# Side-chain changes in a minibinder against a Zavarzinia compransoris siderophore-interacting protein

The surface covered by the binder had two main parts: a largely nonpolar helix near the target's C-terminus, and a neighbouring patch where small nonpolar and aromatic side chains lay among charged ones. The target was a siderophore-interacting protein C-terminal domain-containing protein from Zavarzinia compransoris, and the binder was a helical protein of 87 residues. All structures and binding effects described here came from prediction, not from experiment.

Target sequence: MDVIGPGGGGFTPAAFCLFLGDDAALPAIGRCLEALPAVSRALALIEVDGPEDEQGFATTAAVEIRWLYRRGAAPGTTGLLFDALRAVEFPPGEADIQVWAGLEYEAFRRIRHYLRETRGVPKGRQLVVSYWRRGAEQKSLAAAAVNLGRRLFGG

Starting binder: GEEEAREVLRRLGMSEDDVDDMVALEKKVKASGSEEEALRALKEFYREARKKPGSEESFLAFHAAVYRGASPEERRRLLRTYRRIMQ

Predicted starting complex, target first:
């Protein structure tokens, strides 16, 4: 049984694997990258605040990471992931492709539509999830979540 | 306190079972005698959470809320810790 979410649950490796997400999805993407068989090739499009957020991954697969920097813009306000996705050269005769994406809600809607309608990626070859929506939570909830996260993860 | 944490988790959309599990995790981490013991508890928690349909989406929402509220430097530290947990 495949599991959706952090740590790459529900993801089935393919010859070409495409990952998209922001820094909150980065641990899930990292786990998937590190679990890939050596024969896989992967491209990861990862949005973070800046170069200091880059990480390495222990993998035997051929992995390319395209880091996308917000450069002061707030999370959920950019088109970085969508723009980077539009620049991806999909392998010809893409019989063996798998896409995983963990996205803010509006990016999720744009990217899911693009993958299905413009790139023709079959529904069974992608796992694209929305895990947050800009503007849907109160600022006090975010601050309280930070306090709880500090208690759980320790600085 | 504990009831405050439960309310945060409920507002993020967690089921009562997931809320109970997170509170129990916090108590276990707090009671740990070493960093390695705490890390082991966190690893076990996330390993089990990945098996439960629907729970991972709630925990991803929680992590997103934490990351959005943290400073860039704090986000970097949290990301490193979270990666160790997920390995």
């Amino acid at each position: 049984m495949d599991v959706i979410g952090p740590g790459g649950g529900g993801f089935t490796p393919a010859a070409f694997c495409l990952f998209l997400g922001d820094d909150a999805a980065l641990p899930a993407i990292g786990r998937c990258l590190e679990a890939l068989p050596a024969v896989s090739r992967a491209l990861a499009l990862i949005e973070v605040d800046g170069p200091e957020d880059e990480q390495g991954f222990a993998t035997t697969a051929a992995v390319e990471i395209r880091w996308l920097y917000r450069r002061g813009a707030a999370p959920g306000t950019t088109g970085l992931l969508f723009d980077a996705l539009r620049a991806v050269e999909f392998p010809p005769g893409e019989a063996d492709i798998q896409v995983w994406a963990g996205l803010e809600y509006e990016a999720f809607r744009r990217i899911r539509h693009y993958l299905r309608e413009t790139r023709g990626v079959p529904k069974g070859r992608q796992l694209v999830v929305s895990y947050w929506r800009r503007g849907a939570e109160q600022k006090s909830l975010a601050a309280a979540a930070v306090n709880l996260g500090r208690r759980l993860f320790g600085g | 306190g504990e009831e405050e944490a439960r309310e945060v988790l409920r507002r993020l959309g967690m089921s009562e079972d997931d809320v109970d599990d997170m509170v129990a995790l916090e108590k276990k981490v707090k009671a740990s005698g070493s960093e390695e013991e705490a890390l082991r508890a966190l690893k076990e928690f996330y390993r089990e959470a990945r098996k439960k349909p629907g729970s991972e989406e709630s925990f991803l929402a929680f992590h997103a809320a934490v990351y959005r509220g943290a400073s860039p430097e704090e986000r970097r530290r949290l990301l490193r810790t979270y990666r160790r947990i997920m390995q």

Each candidate was made from the reference, the best design up to that point, and compared with it.

## I85Q

I85Q was predicted to bind more weakly. Binder Ile85, in helix 5, had rested against target Phe153, and with glutamine the model could not place the binder reliably. A polar amide probably made a poor partner for that aromatic ring.

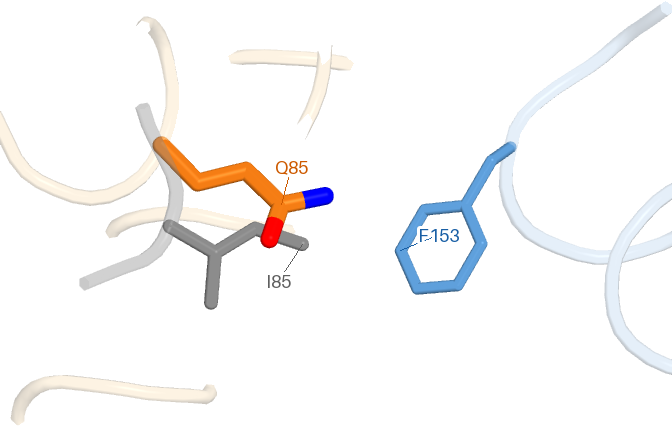
I85Q beside target Phe153, with the old side chain in gray, the new one in orange and target residues in blue. In every panel, a dashed line is a polar contact in that particular model; the discussion ignores those that don't recur across predictions.

## E56R

Predicted binding weakened with E56R. Binder Glu56, in helix 4, had only grazed target Ile4, Gly5 and Pro6, and the arginine version had no dependable pose. Those light contacts did not explain the loss.

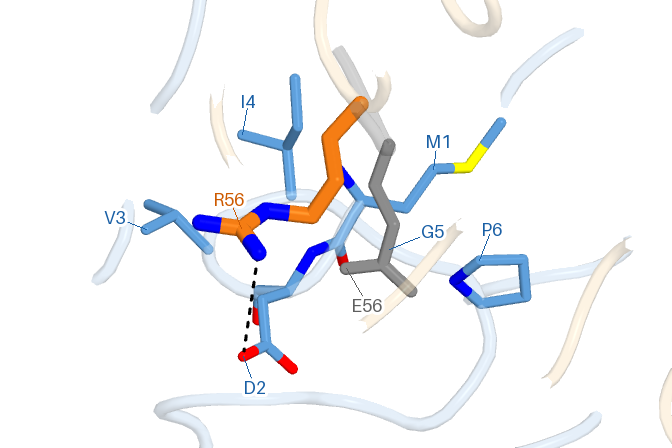
E56R near target residues Met1 to Pro6.

## M14L + K30Q + Y82M

This candidate was predicted to bind more tightly and became the reference. In helix 5, Tyr82 had lain against target Pro27, whereas the flexible Met82 reached both Pro27 and Phe153. In helix 2, Gln30 hydrogen-bonded to the backbone of target Arg151, where lysine had made no lasting contact. Loop position 14 had no stable contact before or after.

Elsewhere, binder Phe59 gained contact with Phe153, and binder Tyr46 left that ring for a hydrogen bond to target Arg31. No single change could be credited with the gain.

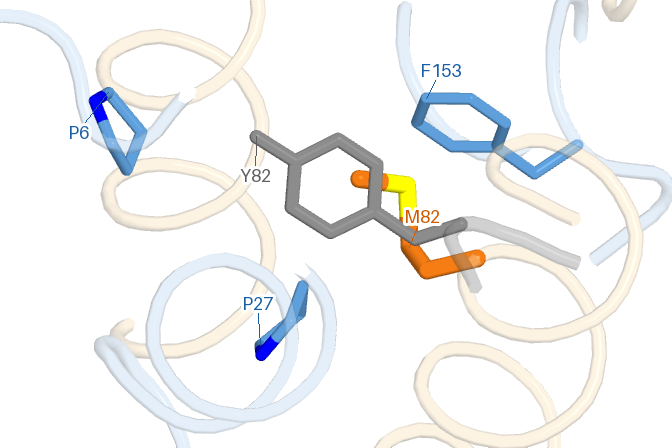
Y82M with target Pro6, Pro27 and Phe153.

## Q30S + A70K + E74L

Together, these changes were predicted to bind much more weakly, leaving no reliable pose. They removed the glutamine that bonded to the backbone of target Arg151 and the helix 5 glutamate that paired with target Arg150. They also put a long, positive side chain at a loop position that had brushed target Val146. Any of the three could have contributed.

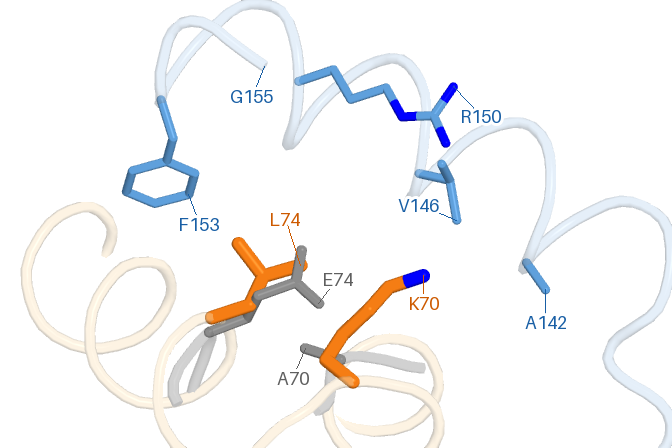
E74L and A70K near target Ala142, Val146, Arg150, Phe153 and Gly155.

## L12V

L12V left predicted binding about the same, and the reference stayed. Binder Leu12, in helix 1, had no persistent target contact in this reference, and valine only skimmed target Leu141. There was apparently little to lose by shortening it.

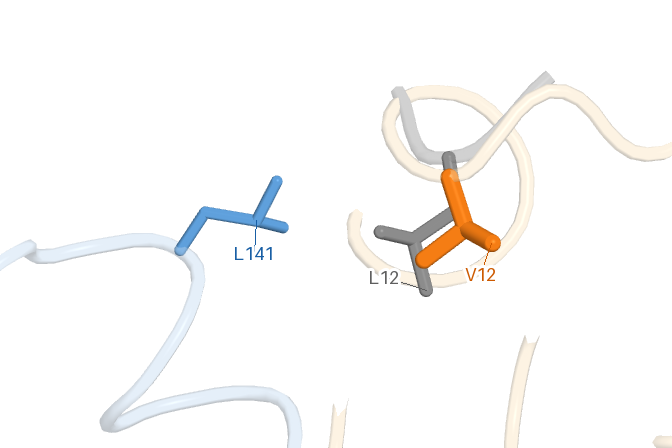
L12V near target Leu141, with the old binder laid onto the new pose.

## L42Y

The model predicted no real difference for L42Y, so it was not kept. Binder Leu42, in helix 3, had touched target Phe153, and tyrosine added Leu152. However, binder Leu25 lost contact with Leu152 and Phe59 with Phe153. Along with other shifts, this suggested that the larger ring redistributed the packing without improving it.

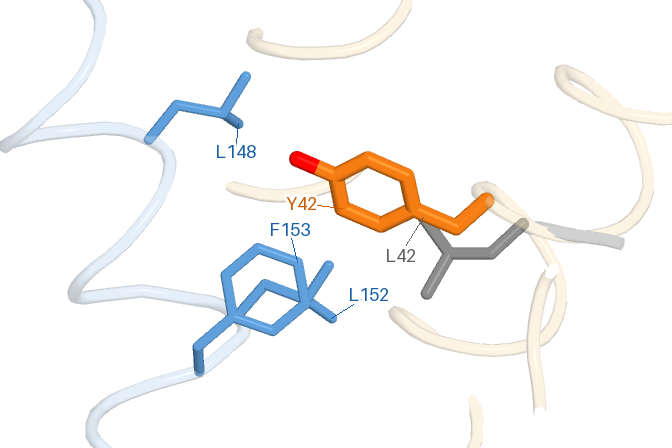
L42Y with target Leu148, Leu152 and Phe153.

## L12F

With L12F, the binder was predicted to bind more weakly and its placement became uncertain. Leucine had held no steady contact to lose, so the rigid ring may have been hard to accommodate near target Leu141.

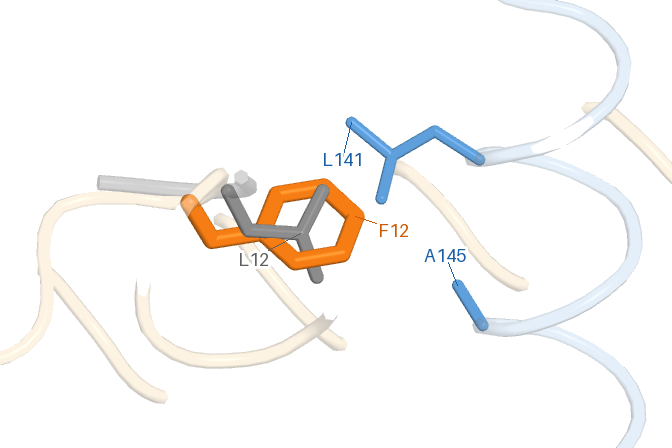
L12F near target Leu141 and Ala145.

## V29P

V29P brought a large drop in predicted binding, with no trustworthy pose. Binder Val29 had leaned on target Leu152 from helix 2. Proline lacks the backbone NH needed for helical hydrogen bonding, so it probably distorted the helix that also presented Glu26 and Gln30 to the target.

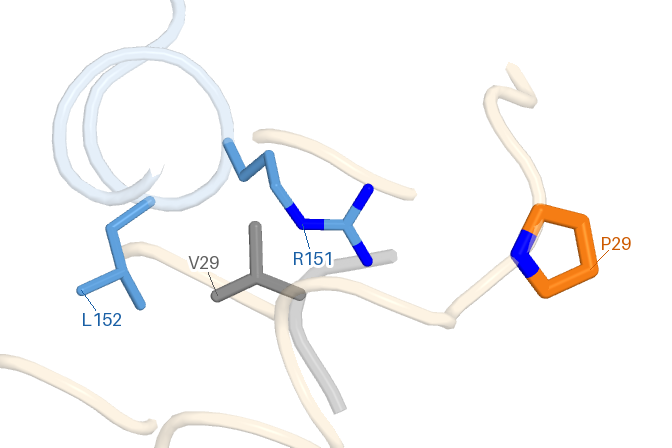
V29P near target Arg151 and Leu152, with the variant laid onto the earlier design's pose.

## E56K

E56K was predicted to bind far more weakly, and the model settled on no clear pose. In this reference, binder Glu56 touched target Pro6 and formed a salt bridge with target Arg31. Lysine would have replaced that attraction with repulsion. The earlier arginine result also fitted a dislike of positive charge here, although the starting design had not shown the bridge.

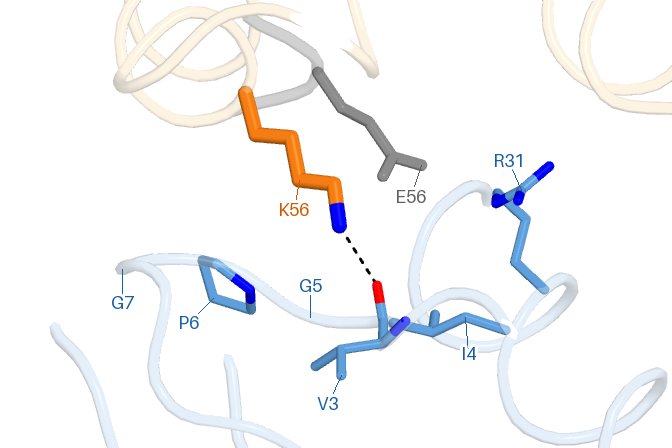
E56K with target Val3 to Gly7 and Arg31.

## L9F + P72K + R75E

Much weaker binding was predicted for this combination, which could not be positioned with confidence. Binder Leu9, in helix 1, had packed against target Leu148. In helix 5, Pro72 had grazed target Asp49, and Arg75 had sat near the like charge of target Arg70. Glutamate might have eased that repulsion, but it also brought negative charge toward an acidic area. Its effect could not be separated from the other two.

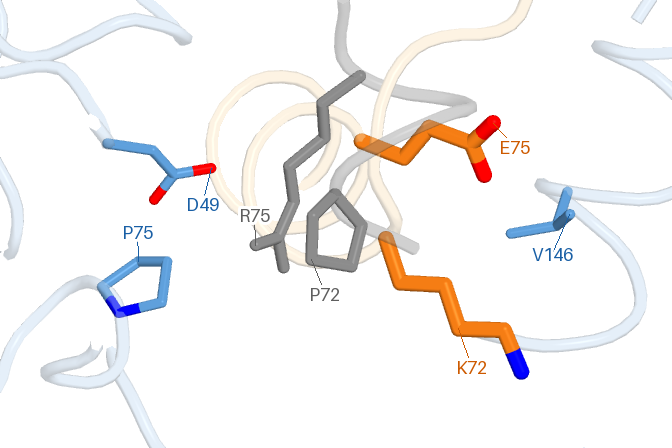
R75E and P72K near target Asp49, Pro75 and Val146, with the variant laid onto the earlier design's pose.

## V8L

V8L was predicted to bind much more tightly and became the new reference. Binder Val8, in helix 1, had covered target Leu141, Ala144 and Ala145. Leucine kept all three and extended to Leu148, while binder Val66 regained contact with Ala145. The longer side chain probably filled the shallow space over the two alanines more fully, and leucine also suits a helix better than valine.

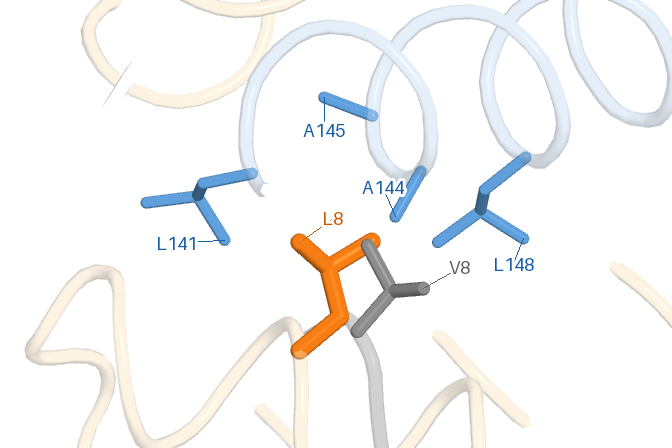
V8L against target Leu141, Ala144, Ala145 and Leu148.

## L12I

Predicted binding fell sharply with L12I. With Leu8 in place, binder Leu12 lay against target Leu141, a contact that isoleucine did not maintain. Farther away, binder Arg68 lost its salt bridges to target Asp22 and Asp23. Branching near the backbone was not a sufficient explanation, since valine had been tolerated earlier. The position may have become more sensitive to shape once it sat a helical turn from Leu8.

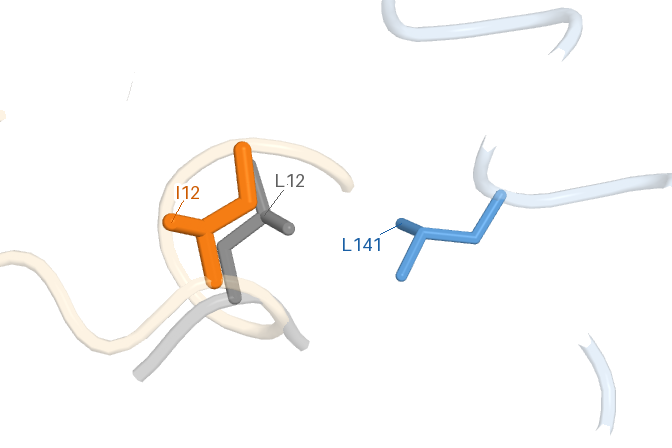
L12I beside target Leu141.

## H63F

The H63F candidate was predicted to bind more tightly and took over as the reference. Binder His63, in helix 4, had contacted target Pro27, while phenylalanine spanned Pro27 and Phe153. Binder Val66 also reached Phe153, and Arg77 hydrogen-bonded to its backbone. A fully nonpolar ring likely suited this hydrophobic junction better than histidine's polar one.

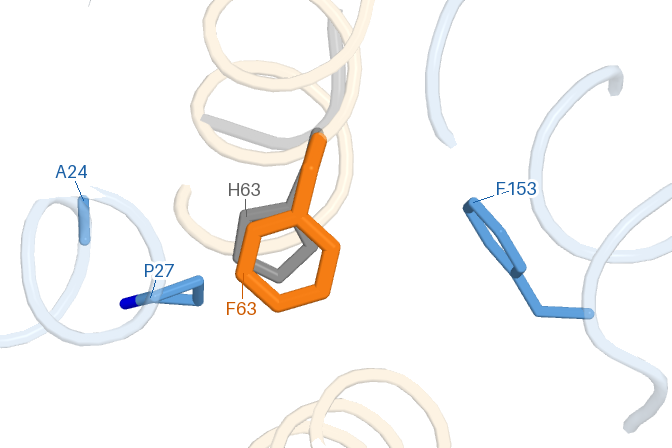
H63F with target Ala24, Pro27 and Phe153.

## A64W

A64W was predicted to bind far more weakly. Binder Ala64, in helix 4, had fitted against target Ala24 and Tyr131. Tryptophan kept Ala24 but traded Tyr131 for Trp132. Binder Leu60 also lost target Pro27 and Ala28, and Ala61 lost Tyr131, suggesting that the bulky ring displaced part of the helix.

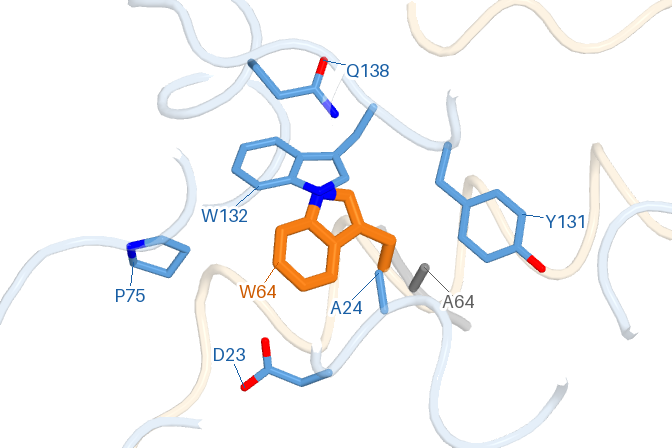
A64W among target Asp23, Ala24, Pro75, Tyr131, Trp132 and Gln138.

## A65R

Predicted binding was essentially unchanged by A65R, and it was not carried forward. Binder Ala65, also in helix 4, had lightly touched target Ala142 and Ala145. Arginine hydrogen-bonded to the backbone of target Tyr131 and lay against Trp132. These gains may have been offset as binder Leu42 lost Phe153 and Val66 lost Ala145.

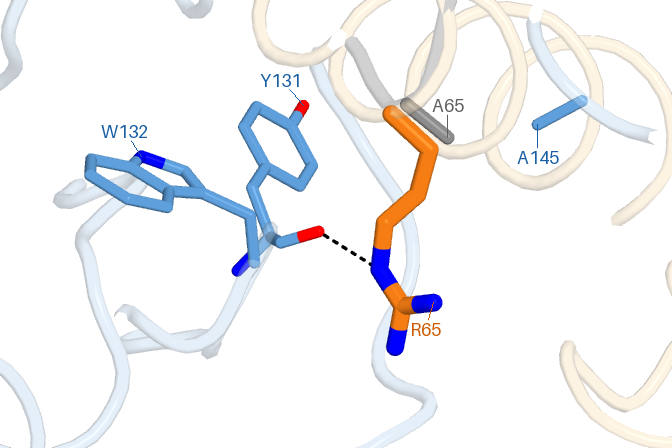
A65R with target Tyr131, Trp132 and Ala145.

## R11Y + A64Y + M82L

This candidate was predicted to bind much more weakly and had no convincing pose. Binder Arg11 had contacted target Leu141, Ala64 had met Ala24 and Tyr131, and Met82 had linked Pro27 with Phe153. Crowding at position 64 was plausible given A64W, but the other changes may also have mattered.

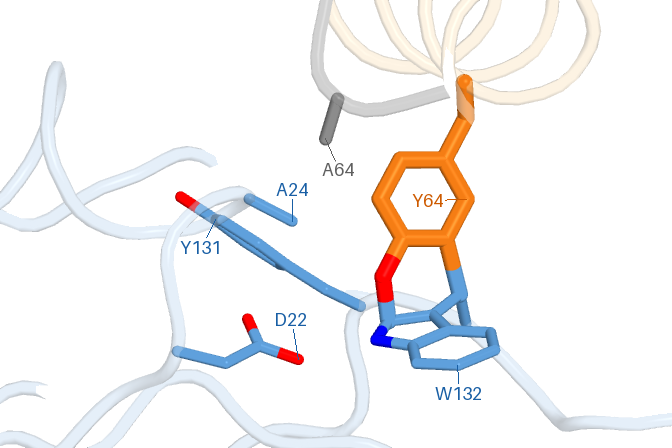
A64Y near target Asp22, Ala24, Tyr131 and Trp132.

## The resulting design

The best design carried V8L + M14L + K30Q + H63F + Y82M. It was predicted to bind much more tightly than the starting binder, with a confidently modelled interface.

Final binder: GEEEARELLRRLGLSEDDVDDMVALEKKVQASGSEEEALRALKEFYREARKKPGSEESFLAFFAAVYRGASPEERRRLLRTMRRIMQ

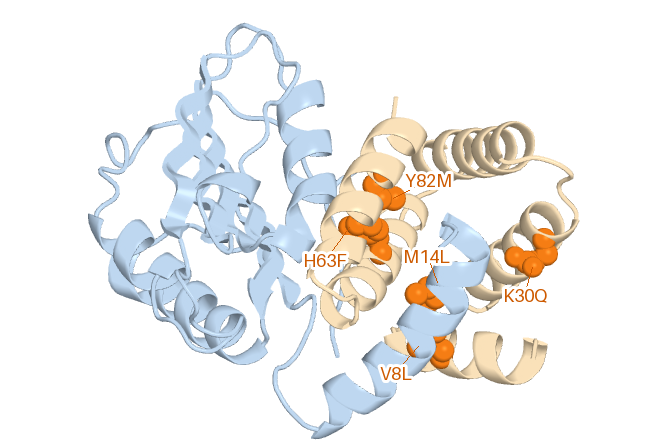
The final complex, with the target in pale blue, the binder in pale orange and side chains that differ from the start as orange spheres.

## What the predictions favored on this target

The predictions favored nonpolar coverage of the target helix from Leu141 to Phe153. Binder Leu8 fitted over its alanines, with Leu9 and Leu12 alongside and Val29 against target Leu152. Target Phe153 was the hub, surrounded by binder Leu42, Phe59, Phe62, Phe63, Val66, Leu78, Met82 and Ile85, among others. Phe63 and Met82 also reached target Pro27. The clearest evidence supported leucine at 8 and phenylalanine at 63, since each improved predicted binding as a single change.

Around that core, the best design paired opposite charges: binder Glu26 with target Arg151, Glu56 with Arg31, Glu74 with Arg150, Arg68 with Asp22 and Asp23, and Arg76 with Asp53. Of these binder positions, only 56 was changed alone, and glutamate fared better than either positive replacement.

The predictions favored a small residue at binder position 64, and argued against positive charge at 56, glutamine at 85, proline at 29, and phenylalanine or isoleucine at 12. Larger side chains at 42 and 65 were tolerated, but their new contacts came with losses elsewhere and no predicted gain in binding.